Researcher: How does a binder cover a helical surface where greasy side chains sit among polar and charged ones? Burying the first kind helps, but the others need partners to replace the water they lose.

The target is a DUF2958 domain-containing protein: MILLPAHLRFALNANGLTGRIHAAQDKRFDPRPVVKFFNPIGAATWLATEIDEDGDTLFGLADLGFGCPELGCFSLREIEDVRLPLGLAIERDEHFESLAPLSVWTDTARRSGTIIQAEAALRRKARDARASNSSPSPNPGAGESPAPEGEEPGEHPAPPSAANDELPPD

The starting design is a 69-residue minibinder: MSIDEEIQKQIDELREFFKSEGSSSEDLSQLRKDIREFFEELLDDGLLSEATVRQFIQLIDDLIDAENQ

Co-folded model of the target and the binder:
Amino acid sequence: MILLPAHLRFALNANGLTGRIHAAQDKRFDPRPVVKFFNPIGAATWLATEIDEDGDTLFGLADLGFGCPELGCFSLREIEDVRLPLGLAIERDEHFESLAPLSVWTDTARRSGTIIQAEAALRRKARDARASNSSPSPNPGAGESPAPEGEEPGEHPAPPSAANDELPPD
Amino acid sequence: MSIDEEIQKQIDELREFFKSEGSSSEDLSQLRKDIREFFEELLDDGLLSEATVRQFIQLIDDLIDAENQ
């Protein structure tokens, strides 16, 4: 599969330029992630908001499968070059929903330990907000059933832990 | 590098991308929407003139039209 089609590449480039403009104006820039890459046989996950002028250096949040989500730069080509067993490779989530700004993703992932757990928490929050706003409607394409109506005592279902145990950044 | 030069560089990169990669009609349709939204923001912030915005949108629309053939 192509990891970065034209419209996503443009969106990442546009964010890169906007970020540089905001920095020159001493303005905050906290975009939503544009694209998610993931290991189909593991927990490694990458969320990217920007691409540098070299067309390769991405910026965003990455968790390499060890439960240590980090903000920083990572190479698109290196992700494209990953070879997994049985001819598998890193994939782009074609049903990805951005859910929140990158800073909120980062905070949620640090609290929950992984990007996968952060996504589950943010998706529940978005679903609860949509349910409180209107009548039920067709799901927006996440492929999950709506949460049942009613009180839920917790918002963080405990997925099975990956066997990753790293200190959070900072 | 000026904003105009950075945008021209991105347009040149998009041109090279289209030479090597196929694009779906859906991807190209989304791209048309995304460029208009982006350039409208630059115009509203006073970072580009209306004439410059029109020129860049036309350049990218021409690339999309050529890819769609």
């Amino acid at each position: 599969m192509i990891l970065l089609p034209a419209h996503l590449r443009f969106a990442l480039n546009a964010n890169g330029l906007t970020g540089r403009i905001h920095a020159a104006q001493d303005k905050r820039f906290d975009p939503r992630p544009v694209v998610k890459f993931f290991n189909p046989i593991g927990a490694a996950t990458w969320l990217a908001t920007e691409i540098d002028e070299d067309g390769d250096t991405l910026f965003g949040l990455a968790d390499l499968g060890f439960g240590c989500p980090e903000l920083g730069c990572f190479s698109l080509r290196e992700i494209e070059d990953v070879r997994l067993p049985l001819g598998l490779a890193i994939e782009r989530d074609e049903h990805f929903e951005s859910l929140a700004p990158l800073s909120v993703w980062t905070d949620t992932a640090r609290r929950s330990g992984t990007i996968i757990q952060a996504e589950a928490a943010l998706r529940r929050k978005a679903r609860d907000a949509r349910a409180s706003n209107s009548s039920p409607s067709p799901n927006p394409g996440a492929g999950e059933s709506p949460a049942p109506e009613g009180e839920e005592p917790g918002e963080h279902p405990a997925p099975p832990s990956a066997a990753n145990d790293e200190l959070p950044p900072d | 590098m000026s904003i105009d030069e950075e945008i021209q560089k991105q347009i040149d990169e998009l041109r090279e991308f289209f030479k090597s990669e196929g694009s779906s009609s859906e991807d190209l349709s989304q791209l048309r929407k995304d460029i208009r939204e982006f350039f409208e923001e630059l115009l509203d912030d006073g970072l580009l003139s209306e004439a410059t915005v029109r020129q860049f949108i036309q350049l990218i629309d021409d690339l999309i039209d050529a890819e769609n053939q």

Modeller: Its first two helices lie against the target's N-terminal region, around target Phe10, Leu17 and Ile21. All structures and binding effects here are computed, and only experiments could confirm them. Each candidate is compared with the parent, the best design so far.

Researcher: What does p.Met1His + p.Asp27His + p.Asp34Glu do to the binder?

Modeller: The predicted effect is strongly negative. In the parent, Met1 grazes target Glu53, Asp27 hydrogen-bonds to target His7, and Asp34 rests on target Phe10. The candidate cannot be placed reliably, so contacts do not reveal which mutation is responsible.

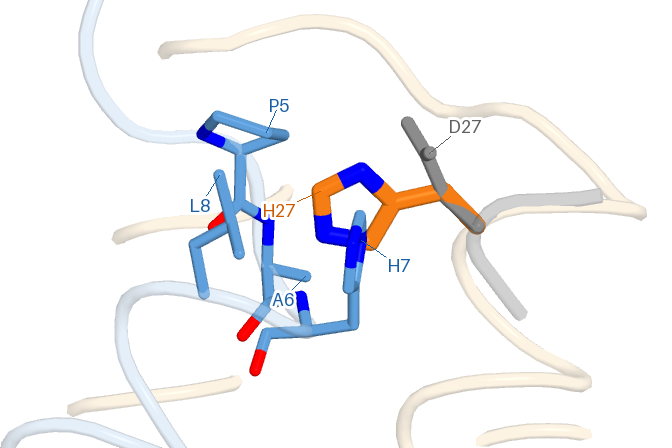
Binder p.Asp27His overlaid on the parent's pose near target Pro5, Ala6 and His7, with the old side chain gray, the new orange and the target blue. These views use one predicted model apiece and draw its polar contacts as dashes; the description keeps to bonds found in a majority of the models.

Researcher: And p.Glu13Arg, in helix 1?

Modeller: The predicted effect is positive, making this the parent. Glu13 only brushes target Asn13 and Glu53, whereas arginine lies against Glu53. Replacing a negative charge with a positive one beside that carboxylate plausibly helps. Binder Gln10 also moves its hydrogen bond from the backbone of target Asn13 to that of Phe10.

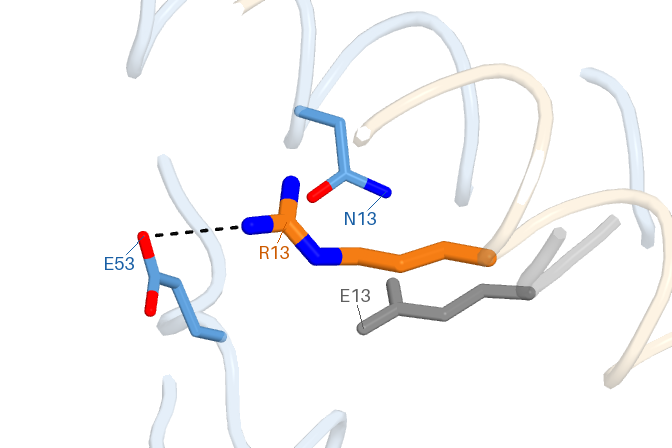
Binder p.Glu13Arg with target Asn13 and Glu53.

Researcher: What about p.Leu14His + p.Leu47Tyr?

Modeller: Strongly negative in the prediction, so the parent stays. Its Leu14 hardly reaches target Ala6, and its loop residue Leu47 leans on target Ile21. No dependable arrangement emerges for the candidate, leaving the loss unexplained.

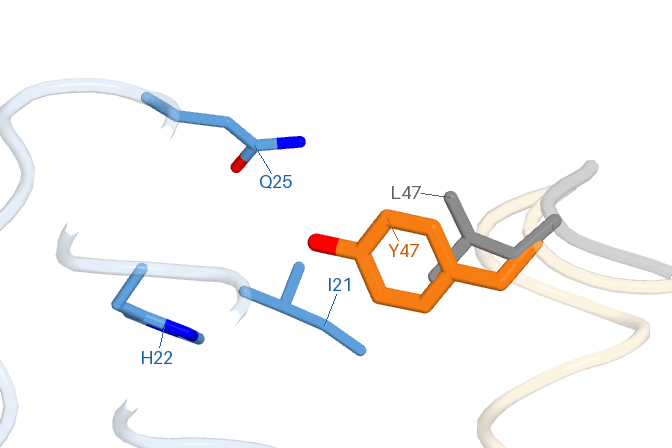
Binder p.Leu47Tyr overlaid on the parent's pose near target Ile21, His22 and Gln25.

Researcher: How does p.Leu14His + p.Phe38Tyr + p.Ile60Phe fare?

Modeller: It has a positive predicted effect, and all three mutations carry forward. His14 reaches more than leucine, hydrogen-bonding to the target's Ala6 backbone and contacting its Arg9 and Phe10. In helix 2, Tyr38 keeps phenylalanine's contacts with target Phe10, Ala14 and Leu17, while its hydroxyl bonds to Thr18 and the Ala14 backbone. From helix 3, Phe60 meets target Phe10, where isoleucine has no lasting contact. Fuller packing with paired polar groups probably helps, though no single mutation can take the credit.

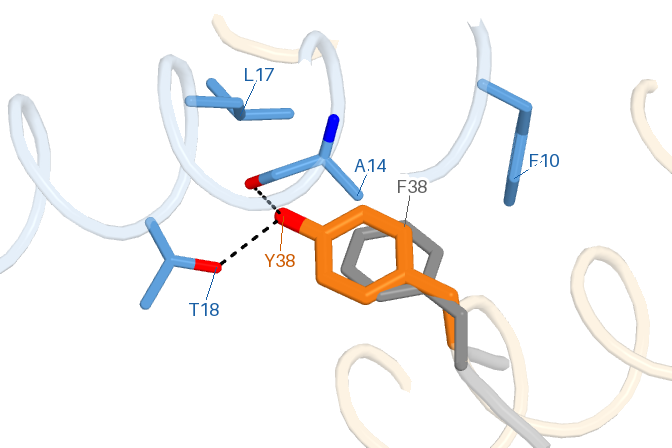
Binder p.Phe38Tyr with target Phe10, Ala14, Leu17 and Thr18.

Researcher: What follows from p.Gln10Ile + p.Asp34Asn?

Modeller: A positive predicted effect, and the pair joins the parent. Ile10 retains glutamine's contacts with target Phe10 and Asn13 and adds Leu17. Asn34 stays against target Phe10 and gains a hydrogen bond to the target's His7 backbone. Extra hydrophobic contact and one less charge beside an aromatic ring could both contribute.

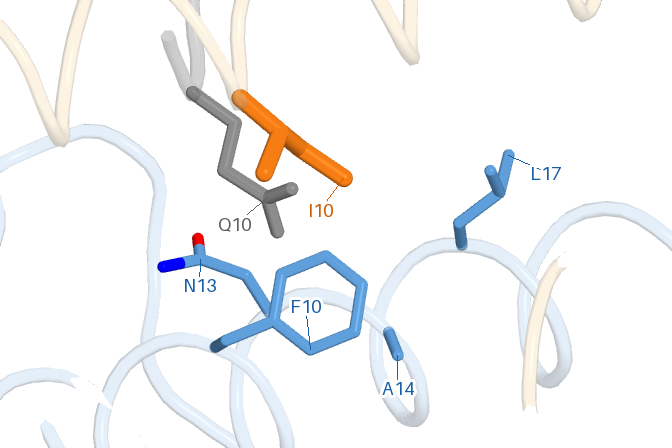
Binder p.Gln10Ile with target Phe10, Asn13, Ala14 and Leu17.

Researcher: And p.Asp27Glu, in helix 2?

Modeller: The predicted effect is neutral, so aspartate stays. Asp27 nestles against target Pro5 and Ala6, hydrogen-bonding to the Ala6 and His7 backbones and the His7 side chain. The longer glutamate merely rests on His7. New contacts from binder Phe17 to target Pro5 and binder Glu21 to target Ile2 may compensate.

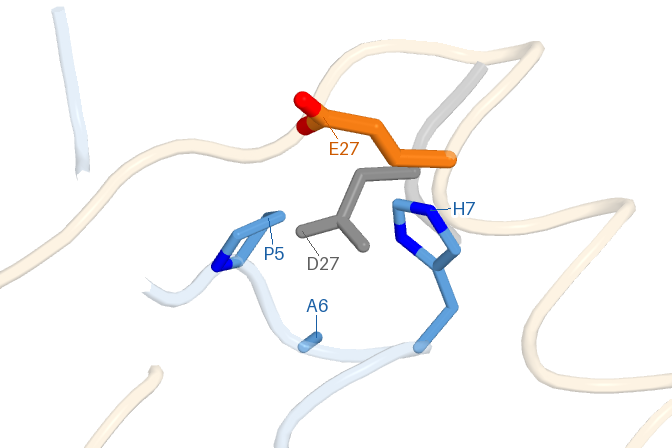
Binder p.Asp27Glu with target Pro5, Ala6 and His7.

Researcher: What about p.Asp27Glu + p.Leu47Tyr?

Modeller: The prediction is essentially unchanged, and neither is kept. Glu27 touches target Pro5 and His7 but lacks aspartate's hydrogen bonds. Tyr47 preserves leucine's contact with target Ile21 and adds a hydrogen bond to target Gln25.

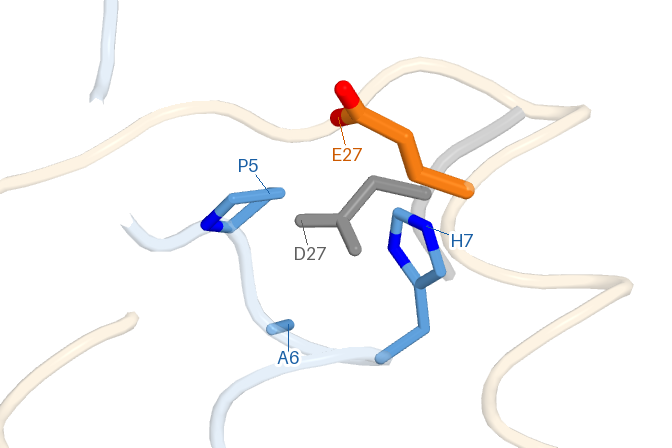
Binder p.Asp27Glu in the paired candidate, beside target Pro5, Ala6 and His7.

Researcher: And p.Leu47Tyr alone?

Modeller: Its predicted effect is neutral too, so leucine remains. Tyrosine again spans target Ile21 and Gln25, where the added hydrogen bond may only replace one to water. Since Tyr47 and His14 are each tolerated in some candidates, their earlier joint failure seems to depend on the surrounding binder sequence.

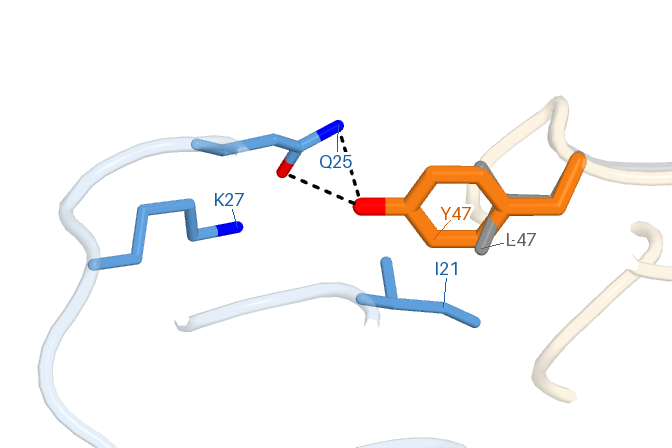
Binder p.Leu47Tyr near target Ile21, Gln25 and Lys27, with the parent overlaid on the candidate's pose.

Researcher: What does p.Phe17Asp do in helix 1?

Modeller: The predicted effect is large and negative, and it is dropped. Phenylalanine covers target Ala6 and Arg9, while aspartate scarcely reaches either. The binder shifts, and its His14 loses the bond to target Ala6. A broad nonpolar surface apparently serves better here than a short acid, even near arginine.

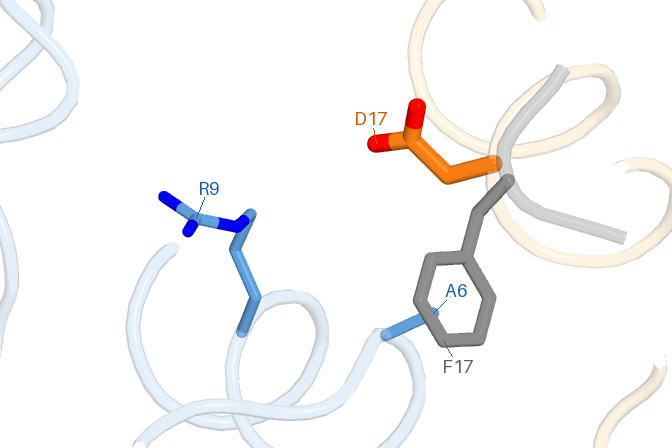
Binder p.Phe17Asp near target Ala6 and Arg9, with the parent overlaid on the candidate's pose.

Researcher: How about p.Glu6Trp + p.Lys9Arg + p.Asp27Tyr?

Modeller: That is predicted to be strongly negative, and none is retained. The parent's Glu6 touches target Leu17 and forms a salt bridge with target Arg20, Lys9 has no stable partner, and Asp27 bonds to target Ala6 and His7. Bulky rings may fit poorly in place of those acids, but without a trustworthy pose that is conjecture.

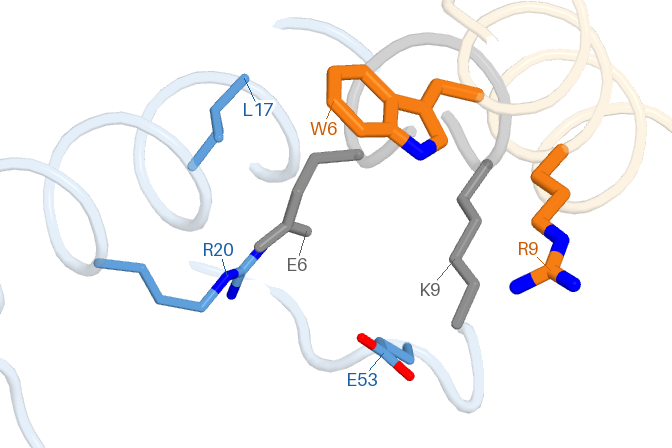
Binder p.Glu6Trp + p.Lys9Arg overlaid on the parent's pose near target Leu17, Arg20 and Glu53.

Researcher: And p.Ile3Val + p.Glu6Gln + p.Asp27Glu?

Modeller: Neutral in the prediction, so the parent stands. Val3, like isoleucine, contacts target Ile21. Gln6 stays on target Leu17 and replaces the salt bridge to Arg20 with a hydrogen bond. Glu27 again gives up aspartate's bonds but touches target His7. These conservative mutations seem to preserve enough of the fit.

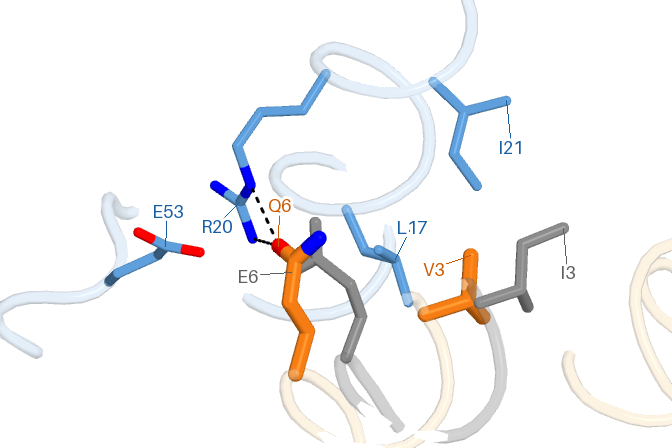
Binder p.Ile3Val + p.Glu6Gln with target Leu17, Arg20, Ile21 and Glu53.

Researcher: What does p.Glu6Gln do by itself?

Modeller: It makes no appreciable predicted difference and is not adopted. Glutamate attracts target Arg20 but sits near the like charge of target Glu53. Glutamine still hydrogen-bonds to Arg20, so lost attraction and relieved repulsion may cancel.

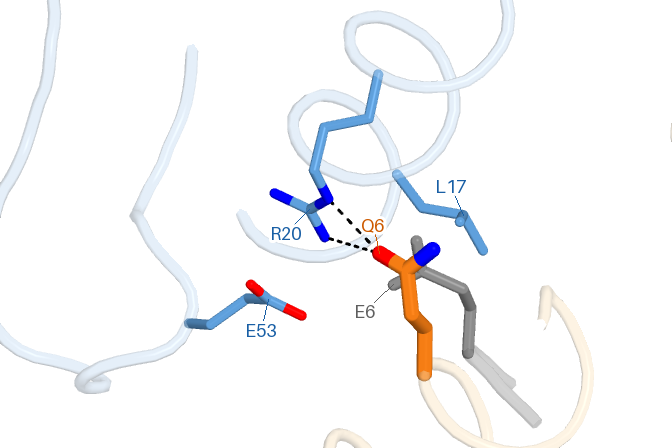
Binder p.Glu6Gln with target Leu17, Arg20 and Glu53.

Researcher: What about p.Arg13His + p.Asp27Tyr?

Modeller: The pair has a strongly negative predicted effect and is discarded. His13 bonds to target Arg9 in place of arginine's contacts with target Asn13 and Glu53. Tyr27 touches target Pro5 and His7 and bonds to target Arg92, but loses aspartate's hydrogen bonds. Glutamate loses those harmlessly, so tyrosine's bulk or the removal of Arg13 is a likelier cause.

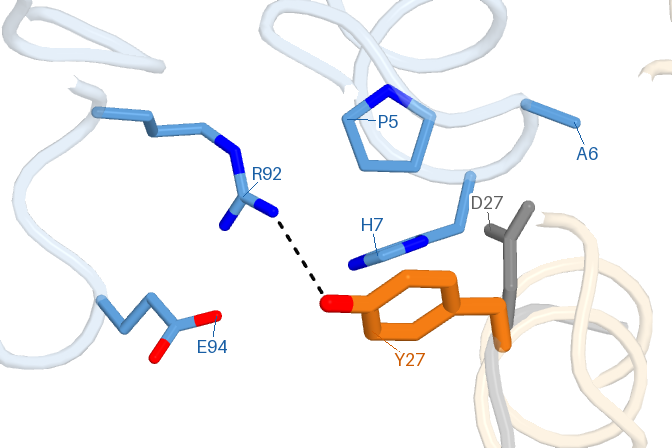
Binder p.Asp27Tyr with target Pro5, Ala6, His7, Arg92 and Glu94.

Researcher: And p.Glu6Gln + p.Asp27Glu?

Modeller: Together, as separately, their predicted effect is neutral, and the parent remains. Gln6 trades the salt bridge for a hydrogen bond to target Arg20, and Glu27 keeps only a contact with target His7.

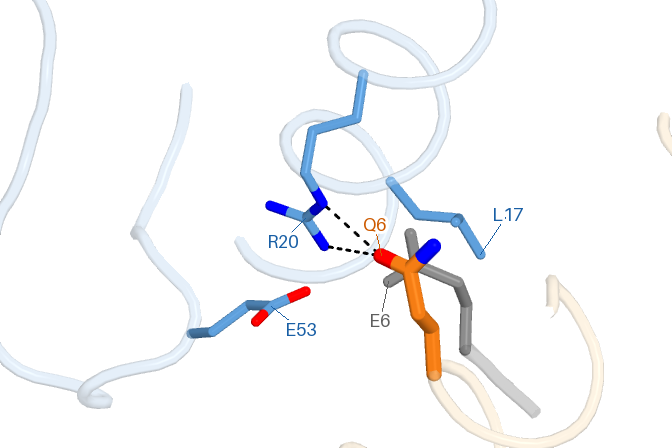
Binder p.Glu6Gln in the paired candidate, beside target Leu17, Arg20 and Glu53.

Researcher: How does p.Ile10Thr + p.Gln30Ala fare?

Modeller: The prediction is sharply negative, so neither carries forward. Ile10 spans target Phe10, Asn13 and Leu17, whereas the smaller, polar threonine just skims Asn13. Ala30 keeps glutamine's contact with target His7, while binder Asp27 loses hold of target Pro5 and Ala6. Lost hydrophobic packing is a plausible cause, although the mutations are not separated.

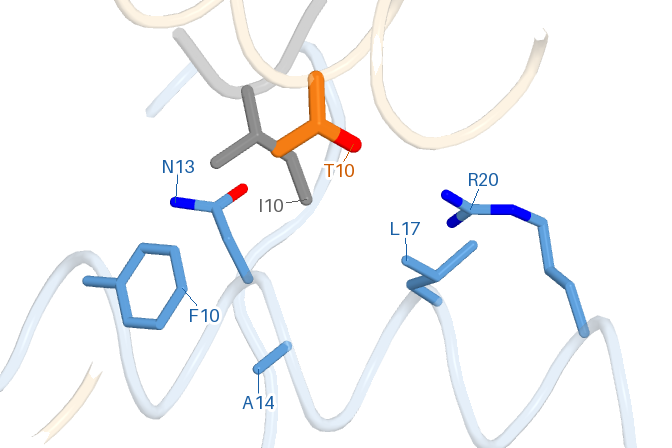
Binder p.Ile10Thr with target Phe10, Asn13, Ala14, Leu17 and Arg20.

Researcher: What about p.Ile7Val + p.Ile35Ala + p.Glu37Gly?

Modeller: The predicted effect is neutral, leaving the parent in place. Binder position 7 only grazes target Leu17 either way, and position 37 has no persistent contact. Ala35 still touches target Phe10. Binder Asn34 leaves that ring but binder Phe39 meets it, perhaps offsetting the smaller side chain.

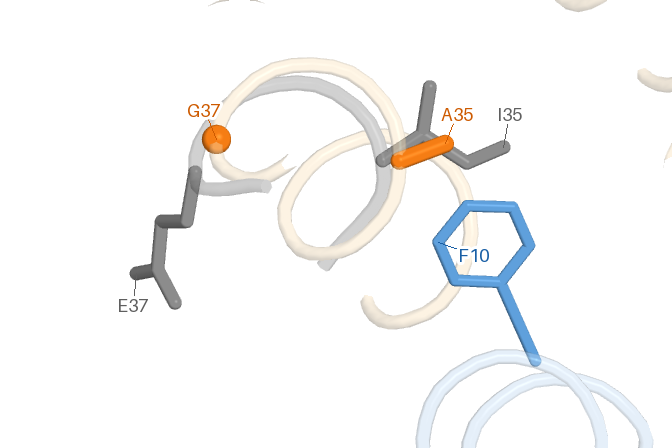
Binder p.Ile35Ala + p.Glu37Gly with target Phe10.

Researcher: And p.Ile3Glu, in helix 1?

Modeller: A large negative effect is predicted, so isoleucine stays. Ile3 sits against target Ile21, and the candidate has no reliable placement. Since valine is tolerated, this spot probably needs a nonpolar side chain.

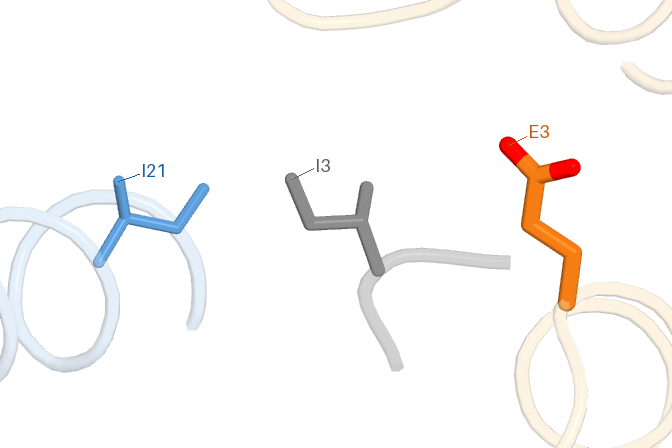
Binder p.Ile3Glu overlaid on the parent's pose near target Ile21.

Researcher: Which design comes out best?

Modeller: The one carrying p.Gln10Ile + p.Glu13Arg + p.Leu14His + p.Asp34Asn + p.Phe38Tyr + p.Ile60Phe. Against the start, the predicted effect is strongly positive, and the interface is modelled with confidence.

Its sequence is: MSIDEEIQKIIDRHREFFKSEGSSSEDLSQLRKNIREYFEELLDDGLLSEATVRQFIQLFDDLIDAENQ

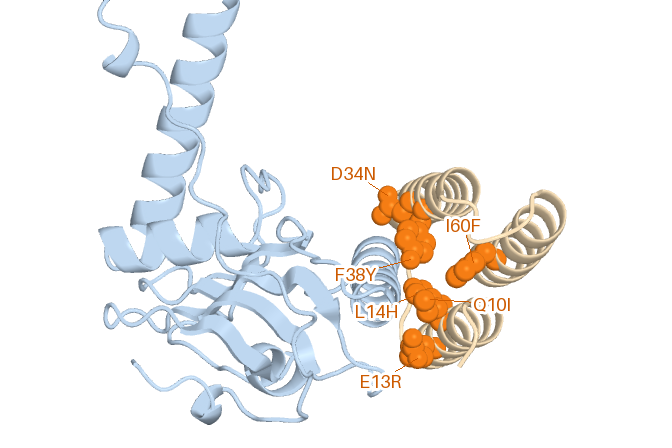
The whole complex, with the target pale blue, the binder pale orange and side chains that differ from the start as orange spheres.

Researcher: So what does this target want from a binder?

Modeller: The predictions favor nonpolar cover along its helix: binder Phe17 on target Ala6 and Arg9, binder Ile10 across target Phe10 and Leu17, and isoleucine or valine at binder position 3 against target Ile21. Around target Phe10, they favor binder Phe60 alongside His14, Asn34 and Tyr38, three residues that combine packing with hydrogen bonds to the target backbone, though these gains come in groups. Arginine at binder position 13, beside target Glu53, is favorable by itself.

There is latitude at binder position 6 for glutamate or glutamine, at 27 for either acid, and at 47 for leucine or tyrosine. The predictions argue against acids at 3 and 17 and, less certainly because other mutations accompany them, against threonine at 10 and rings at 27.